# Mutations in a minibinder against SufC

The target is the Fe-S cluster assembly ATPase SufC.

Target sequence: MLTINGLKASVDGKQILRGLDLQVNDGEVHAIMGPNGSGKSTLAQVLAGRDSFSVDGGSVTWDGRDMLELATEERAREGLFLAFQYPVEIPGVSNAYFLKAAVNAVRRHRGLPELDAMDFLARVKAEMKAVGMREEFLYRSVNEGFSGGEKKRNEVLQMALLEPSLAILDETDSGLDIDALRVVADGVNRLRSPDRSMVVITHYQRLLDYIVPDKVHVLAQGRIIRSGGPELAHELEERGYAWLLEGAAGQGQGAPATGPARAAAAAQSGAKR

Starting binder sequence: DDDDDDDDDDDDEELRERASKAALSAFPAPYLFPGKEEEEKREKLIKEVRKIFGEYEANDDDDDLRRRLRRWRRRR

In silico complex, binder last:
Amino acid sequence: MLTINGLKASVDGKQILRGLDLQVNDGEVHAIMGPNGSGKSTLAQVLAGRDSFSVDGGSVTWDGRDMLELATEERAREGLFLAFQYPVEIPGVSNAYFLKAAVNAVRRHRGLPELDAMDFLARVKAEMKAVGMREEFLYRSVNEGFSGGEKKRNEVLQMALLEPSLAILDETDSGLDIDALRVVADGVNRLRSPDRSMVVITHYQRLLDYIVPDKVHVLAQGRIIRSGGPELAHELEERGYAWLLEGAAGQGQGAPATGPARAAAAAQSGAKR
Amino acid sequence: DDDDDDDDDDDDEELRERASKAALSAFPAPYLFPGKEEEEKREKLIKEVRKIFGEYEANDDDDDLRRRLRRWRRRR
């Protein structure tokens, strides 16, 4: 179970997360949506353990463990997978050696036997076939010359190989490329299980037509302002974010925070749908 | 990759642990935080990973990963 209570975080002295609350039960798939500037990417980076942010308050626990006190690699060993799109290109570093080192580190931590070269290659080849990724990418340098679709296939490949108990997928940069959306959705749906919780962070309501999450959350101005079932994503597709942000939508371009009571009032006026 | 000033004294296990840590730390994507400070952190991390994996790949004691990868390259 992932539990976030009152999470506050800043970048360069500017507070971005302003008291974020979230609970993800085991085996659930949750989506986090929101307008640009809402704090979605900041949340992903705080969960990754990046040192580019200041955590100003609150707590983040995974299976009762304080996640905020763990370094990025320690979180990965504990079963966190965070899809940061791509490692940067690292010329001269074999993708096969990079992946094997990561997979065996996680296996060692879990008390599982490490994979030797033969067992590793058999597993990687099977997973590459499953995501439609060509084997030649395994012997290339890390992320050398990947296309957008290859990037998303690599994200799913890494998740499948590491077998996380919690996966955070930051899809805020996926754009409107339907191939990229389908790759991510197919990956999530294939890897969905009672033993894996997932959080998909996205701008794009259409991604959630393919995934169909258990819960949808709307992040605005550093807070969750609305939570609901998968039908909330459809409402956002039809109506945009403005109806949830009604208190300030008519005044300007900014997206002010609105509380859950405001969203409930908007739902009661649903005759305008 | 002959930079073996090791307080760790040894060896294959310590090198594997350094490689594991480097791989699991995952590089931050620049799309989230453009800027000189983030670029400098990324460049420093790339240099560190290249050094660690240069050593790690050279000292691979797995029975044939290096050989299998060379065969794949030659078939191209």
């Amino acid at each position: 179970m992932l539990t976030i209570n009152g999470l506050k975080a800043s970048v360069d002295g500017k507070q971005i997360l302003r008291g974020l609350d979230l609970q993800v039960n085991d085996g659930e798939v949750h989506a986090i949506m929101g307008p640009n500037g809402s704090g979605k990417s900041t949340l992903a980076q705080v969960l990754a353990g990046r040192d580019s942010f200041s955590v100003d308050g609150g707590s983040v626990t995974w299976d009762g463990r304080d996640m905020l006190e763990l370094a990025t690699e320690e979180r990965a060993r504990e079963g966190l997978f965070l899809a940061f799109q791509y490692p940067v290109e690292i010329p001269g570093v074999s993708n096969a050696y990079f992946l094997k080192a990561a997979v065996n580190a996680v296996r060692r931590h879990r008390g599982l036997p490490e994979l030797d070269a033969m067992d590793f290659l058999a597993r990687v080849k099977a997973e590459m076939k499953a995501v439609g990724m060509r084997e030649e990418f395994l012997y290339r340098s890390v992320n050398e010359g990947f296309s957008g679709g290859e990037k998303k296939r690599n994200e799913v490949l890494q998740m499948a190989l590491l077998e996380p108990s919690l996966a955070i997928l930051d899809e805020t940069d996926s754009g409107l490329d339907i191939d990229a959306l389908r790759v991510v959705a197919d990956g999530v749906n294939r890897l969905r299980s009672p033993d894996r919780s997932m959080v998909v962070i996205t701008h794009y309501q259409r991604l959630l037509d393919y995934i169909v999450p258990d819960k949808v959350h709307v992040l605005a101005q550093g807070r969750i302002i609305r939570s609901g079932g998968p039908e909330l994503a459809h409402e956002l597709e039809e109506r945009g974010y403005a109806w949830l942000l009604e208190g300030a939508a008519g005044q300007g371009q900014g997206a002010p925070a609105t509380g859950p009571a405001r969203a409930a009032a908007a739902a009661q006026s649903g005759a305008k749908r | 990759d002959d930079d073996d000033d090791d307080d760790d004294d040894d060896d294959d296990e310590e090198l594997r642990e350094r490689a594991s840590k480097a791989a699991l730390s995952a590089f931050p994507a620049p799309y989230l935080f453009p800027g000189k400070e983030e670029e400098e952190k990324r460049e420093k991390l790339i240099k560190e990973v290249r050094k660690i994996f240069g050593e790690y790949e050279a000292n691979d004691d797995d029975d044939d990963l290096r050989r299998r990868l060379r065969r794949w390259r030659r078939r191209r």

All structures and binding effects described here are computed, and none is measured.

## Helices 1 and 2

The first variant puts methionine in place of binder Leu24, which nestles among target Glu73, Ala76, Arg77, Ala102, Ala105 and Val106, and phenylalanine in place of Arg42, which rests on target Val88. Its predicted interaction loses strength against the reference, the best design so far, which here is the starting binder. Both new residues keep the old partners, but binder Ser20 loses its hydrogen bond to target Arg108 and some loop packing disappears. Flexible methionine may fit the pocket less snugly than leucine.

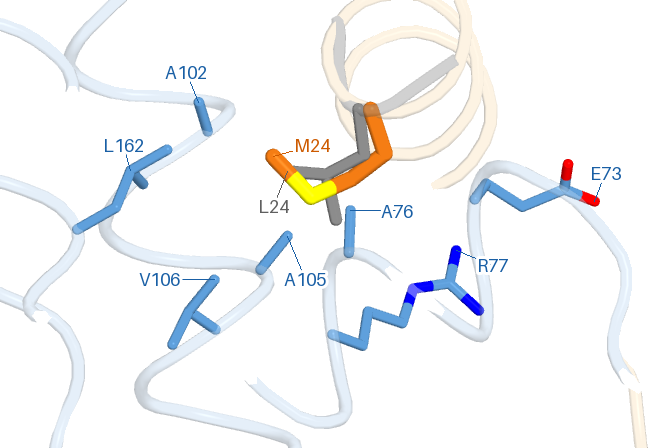
Methionine in place of Leu24 near target Glu73, Arg77, Ala102 and Val106, with the old side chain gray, the new one orange and target residues blue. Each close-up shows one of several predicted models, with close polar atoms joined by dashes; the text goes by what most predictions agree on, which may be fewer bonds.

Next, glutamate stands in place of binder Ser20, the partner of target Arg108, and asparagine in place of Ile46, which lies against target Val88 and Ile90. This variant is predicted to bind less tightly than the reference. Glu20 pairs with target Arg108 but approaches the like-charged Glu114, and the salt bridges of binder Arg16 and Glu17 vanish. Asn46 trades nonpolar packing for a hydrogen bond to the backbone of target Glu89. The new polar contacts probably do not repay those they displace.

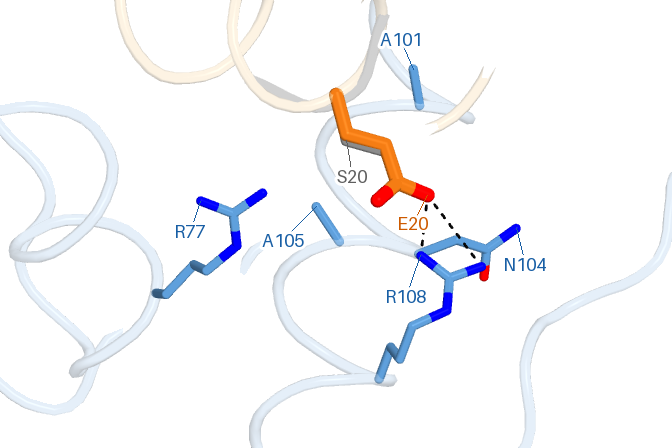
Glutamate in place of Ser20, with target Arg77, Ala101, Ala105 and Arg108.

Another variant has aspartate in place of binder Ala19, which grazes target Ala101, and leucine in place of Val49, which contacts target Ile90. The computed consequence is greatly weakened binding. No reliable pose emerges, so a charge near a nonpolar surface and crowding at position 49 are only possible explanations.

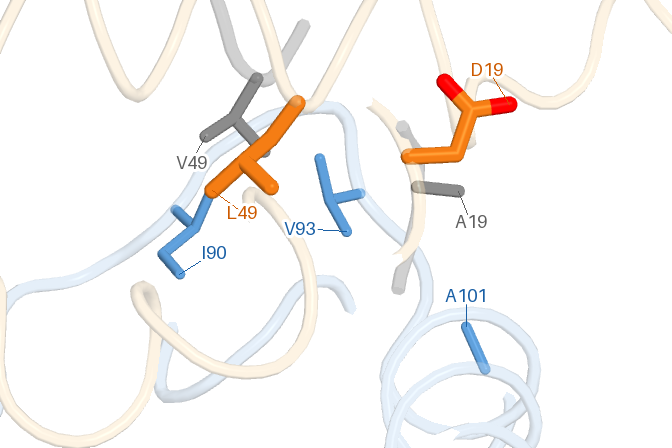
Leucine in place of Val49 and aspartate in place of Ala19, with target Ile90, Val93 and Ala101.

## The connecting loop and neighboring helices

Leucine is tried in place of both binder Phe33, a loop residue touching target Phe53, and binder Phe53, which covers target Val93, Tyr97, Phe98 and Ala101 from helix 2. The pair likely ties with the reference on predicted binding and is not retained. Leu33 keeps its partner and adds target Val11, while Leu53 holds only target Val93 and Phe98. Neither site appears to require a ring, although gains and losses could cancel.

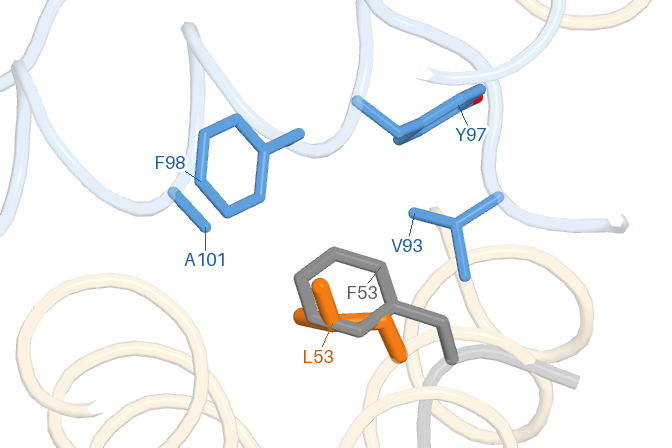
Leucine in place of binder Phe53, with target Val93, Tyr97, Phe98 and Ala101.

The next mutations are lysine in place of binder Tyr31, which has no stable partner, and tyrosine in place of Glu57, which hydrogen-bonds to the backbone of target Ser94 and touches Tyr97. The modelled interface binds far worse. Lys31 reaches target Tyr86 and Tyr57 preserves the old contacts, while binder Arg16 loses its salt bridge and Leu32 and Phe33 lose some packing. These shifts hardly explain so large a drop.

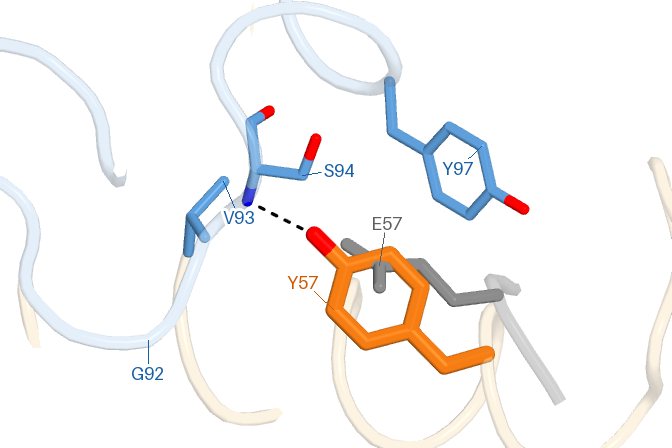
Tyrosine in place of Glu57, with target Gly92, Val93, Ser94 and Tyr97.

Arginine in place of binder Ala23, which sits against target Phe98 and Ala102, comes with proline in place of Asp63, which brushes target Ala117. Together they make for a much worse predicted binder, whose position on the target is uncertain. A long, charged side chain may not suit the nonpolar space at position 23, and proline could disturb helix 3.

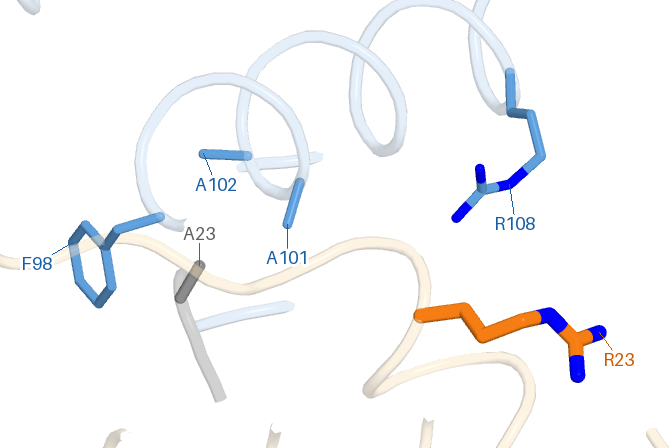
Arginine in place of Ala23, laid onto the earlier pose beside target Phe98, Ala101, Ala102 and Arg108.

A further variant carries arginine in place of binder Lys21, which leans on target Glu73, and aspartate in place of Pro28, which skims target Arg50. Its predicted interaction keeps about the strength of the reference, which stays in place. Arg21 forms a salt bridge with target Glu73 but also nears the positive Arg77, so attraction and repulsion may offset each other. Asp28 meets target Thr72.

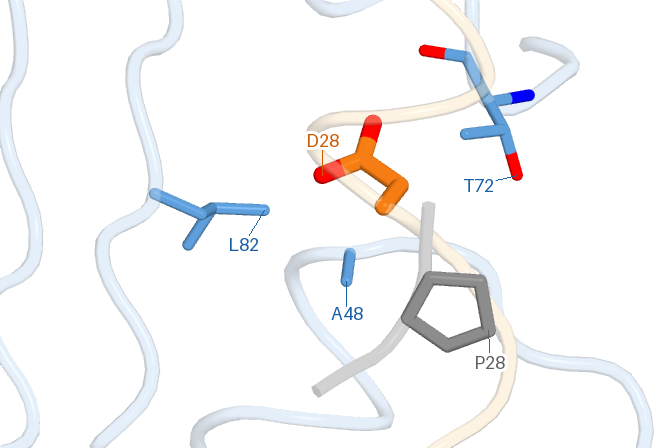
Aspartate in place of Pro28 near target Ala48, Thr72 and Leu82, with the old binder laid onto the new pose.

Glycine in place of binder Glu17, which forms salt bridges with target Arg77 and Arg108, is paired with tyrosine in place of binder Phe53, on the patch around target Phe98. This variant is expected to bind far less tightly than the reference, and it cannot be placed with confidence. Glycine removes the charge and may loosen helix 1, while tyrosine brings a hydroxyl to a largely nonpolar site. Either could be responsible.

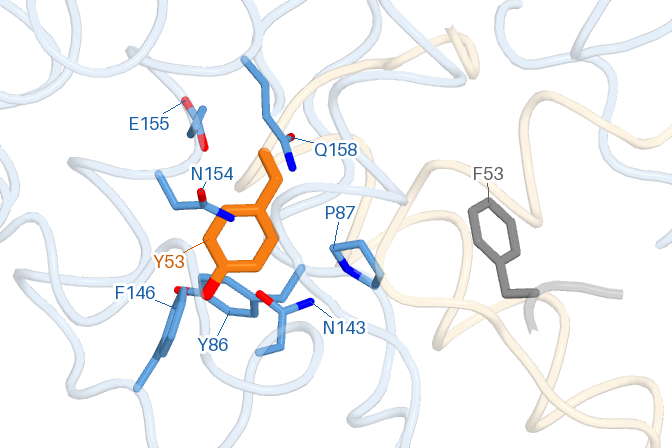
Tyrosine in place of binder Phe53, laid onto the earlier pose, with target Tyr86, Pro87, Phe146 and Gln158.

## Contacts around helix 3 and across the binder

Serine goes in place of binder Leu32, which contacts target Gln45 and Phe84, and tyrosine in place of Trp72, which spans target Leu121, Lys125, Leu138 and Tyr139. The predicted consequence is preserved binding, and the reference is unchanged. Ser32 has no lasting partner, Tyr72 lies against target Tyr139 and Arg140, and binder Tyr31 picks up target Tyr86. The original packing at both sites therefore seems replaceable.

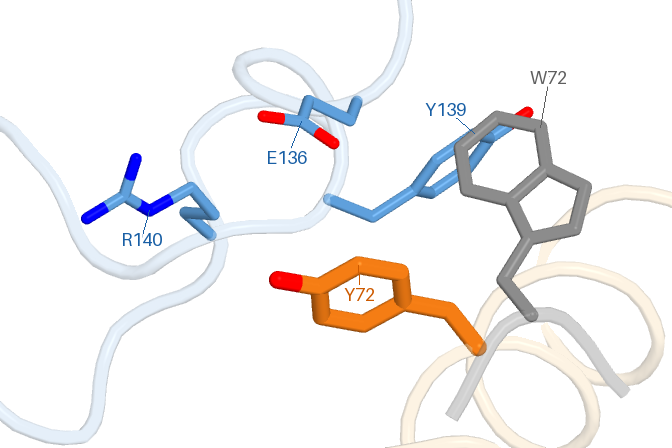
Tyrosine in place of Trp72 near target Glu136, Tyr139 and Arg140, with the old binder laid onto the new pose.

Glycine is then put in place of both binder Ala23, next to target Phe98 and Ala102, and Arg76, which forms a salt bridge with target Glu136. Against the reference, the pair likely loses heavily on predicted binding, and no dependable pose results. Given the earlier arginine variant, position 23 may need a small side chain that both packs and supports the helix, though the lost terminal salt bridge could also matter.

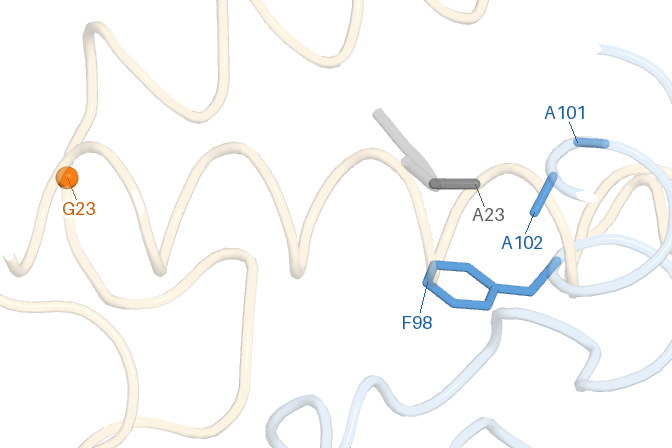
Glycine in place of Ala23, laid onto the earlier pose beside target Phe98, Ala101 and Ala102.

The following variant has aspartate in place of binder Phe27, which touches target Phe98, and tyrosine in place of Ile46, beside target Val88 and Ile90. Its interface is computed to bind far worse, with the arrangement left unresolved. Aspartate plausibly pays a high price for shedding water against a nonpolar surface, and tyrosine may be too bulky at position 46.

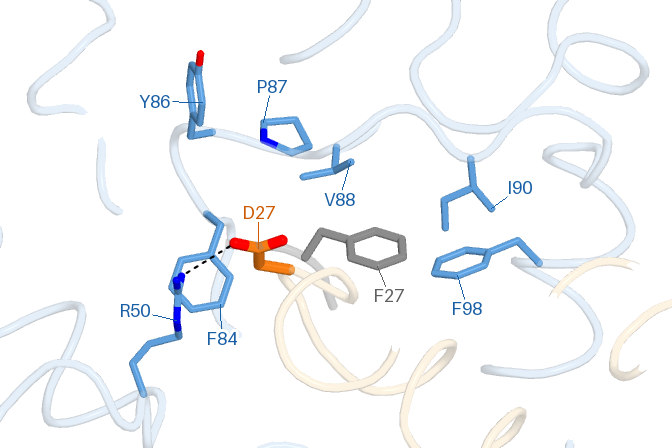
Aspartate in place of Phe27, with target Phe84, Tyr86, Val88, Ile90 and Phe98.

Lysine in place of binder Arg42, on target Val88, accompanies aspartate in place of Glu57, the partner of target Ser94 and Tyr97. These make for a worse binder in the prediction. Lys42 keeps its contact, but Asp57 loses the hydrogen bond and only grazes target Tyr97, from which binder Asp60 also detaches. Aspartate is probably too short, although the Tyr57 variant shows that keeping this bond is no guarantee.

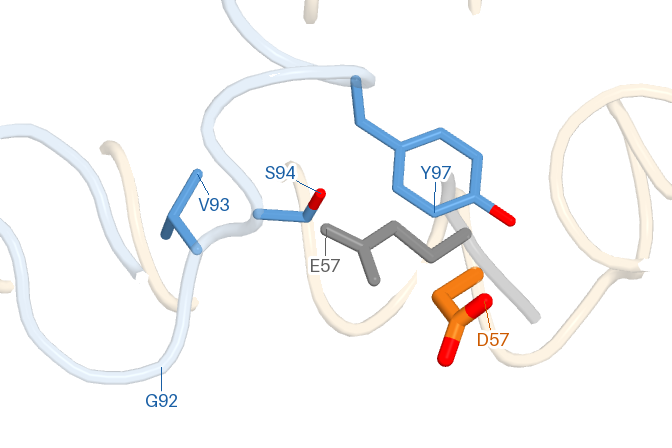
Aspartate in place of Glu57, with target Gly92, Val93, Ser94 and Tyr97.

Alanine is introduced in place of binder Leu24, in the pocket around target Ala76 and Ala102, with phenylalanine in place of Tyr56, which touches target Tyr97. The predicted interaction loses a great deal of strength against the reference, and no trustworthy complex forms. An underfilled pocket is the likelier cause, since position 56 gives up only a hydroxyl, but the two effects are not separated.

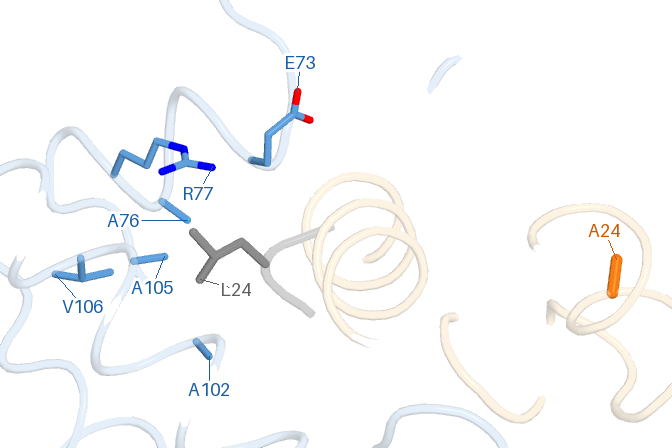
Alanine in place of Leu24, laid onto the earlier pose among target Glu73, Ala76, Arg77, Ala102 and Val106.

Threonine in place of binder Ser20, which hydrogen-bonds to target Arg108, is combined with methionine in place of Leu65, which contacts target Tyr97, Ala117 and Leu121. The variant is predicted to bind less tightly than the reference. Thr20 touches target Ala105 but lacks the hydrogen bond, Met65 exchanges target Ala117 for Lys100, and binder Arg66 loses its backbone bond to target Tyr97. The missing hydrogen bonds may account for the decline.

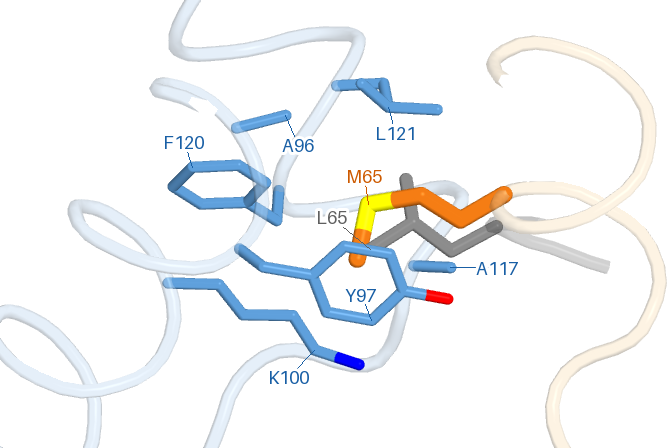
Methionine in place of Leu65, with target Tyr97, Lys100, Ala117 and Leu121.

## Helix 1, the loop and the region near target Tyr97

Methionine again stands in place of binder Leu24, in its pocket by target Ala102, now with histidine in place of Arg66, whose backbone hydrogen-bonds to target Tyr97. The modelled consequence is weakened binding. Met24 retains its neighbors, His66 makes only slight contact with target Tyr97, and binder Glu17 loses its salt bridge to target Arg77. Both Met24 variants decline, which suggests a preference for leucine without proving it.

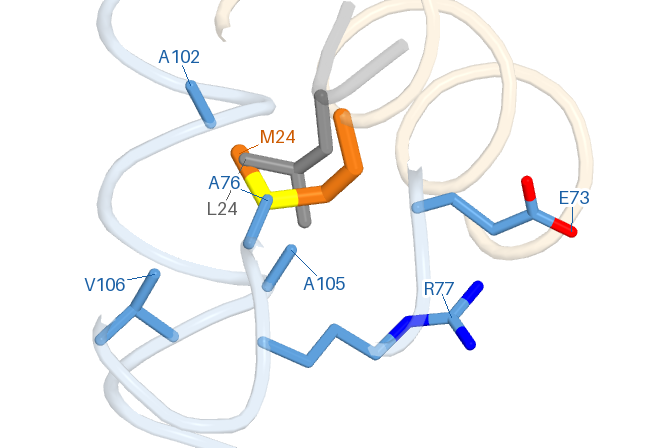
Methionine in place of Leu24, with target Glu73, Ala76, Arg77, Ala102, Ala105 and Val106.

In the loop, tyrosine goes in place of binder Ala29, which brushes target Phe84, and alanine in place of Tyr31, which lacks a stable partner. The pair likely wins on predicted binding and becomes the reference. Tyr29 lies against target Arg50 and hydrogen-bonds to it, while the backbones of Tyr29 and Ala31 bond to those of target Val88 and Tyr86, respectively. This strand-like pairing probably anchors the loop, though neither mutation can be credited alone.

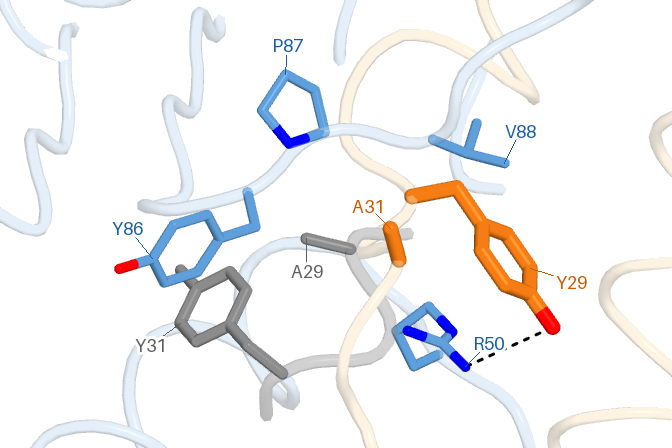
Tyrosine in place of Ala29 and alanine in place of Tyr31 near target Arg50, Tyr86 and Val88, with the old binder laid onto the new pose.

On this reference, methionine is placed instead of binder Phe27, which now contacts target Phe81, Phe98, Ala102, Gln158 and Leu162. Glutamate comes in place of Asp62, which forms a salt bridge with target Lys100 and both touches Ala117 and hydrogen-bonds to its backbone. The modelled interface binds better, and both mutations are kept. Met27 retains target Phe98, Gln158 and Leu162. Glu62 keeps the salt bridge and trades target Ala117 for Tyr97, while binder Arg68 is no longer close to the like-charged target Lys125. A pliable nonpolar residue at 27 or a longer acid at 62 may ease the fit, but the contacts do not settle which.

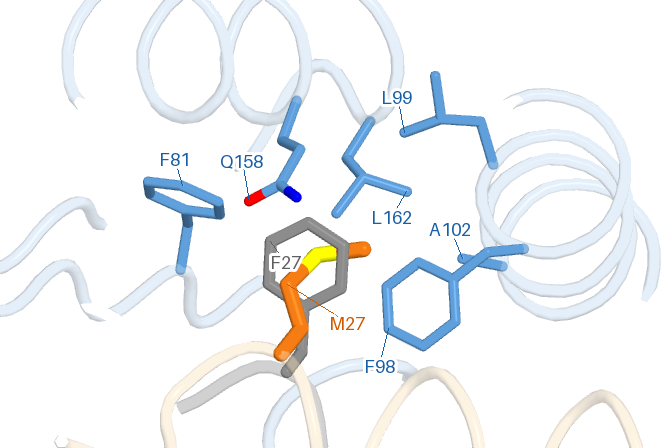
Methionine in place of Phe27, with target Phe81, Phe98, Ala102, Gln158 and Leu162.

## What the target favors

The best design overall combines Met27, Tyr29, Ala31 and Glu62. It is predicted to bind far better than the starting binder, with a confidently modelled interface.

Final binder sequence: DDDDDDDDDDDDEELRERASKAALSAMPYPALFPGKEEEEKREKLIKEVRKIFGEYEANDDEDDLRRRLRRWRRRR

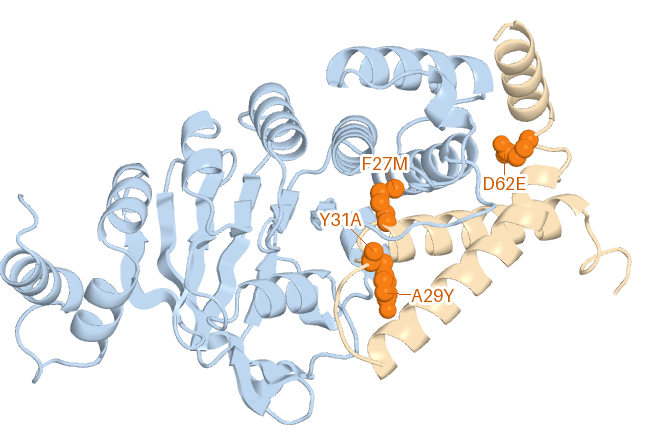
The whole final complex, with the target pale blue, the binder pale orange and side chains that differ from the start as orange spheres.

Because mutations come in pairs, preferences at single positions remain inferences. The predictions favor a nonpolar face on binder helix 1, with alanine at 23, leucine at 24 and methionine at 27 covering the target surface around Phe98 and Ala102. Beside it, binder Glu17 and Ser20 suit the positive patch at target Arg77 and Arg108. In the loop, they favor Tyr29 with a small residue at 31, and backbone pairing with target Tyr86 and Val88.

On helix 2, the favored residues are binder Ile46 and Val49 against target Val88 and Ile90, phenylalanine or leucine at 53, and glutamate at 57 to reach the backbone of target Ser94. Binder Glu62 supplies an acid for target Lys100, and Leu65 packs between target Tyr97 and Leu121. Binder positions 21, 28, 32, 33 and 72 appear more tolerant, at least before the loop mutations.

The predictions argue against charges at binder positions 19, 23 and 27, glycine within helix 1, a shortened side chain at 24 or 57, and added bulk at 46 or 49. They also caution against gaining one salt bridge at the expense of its neighbors.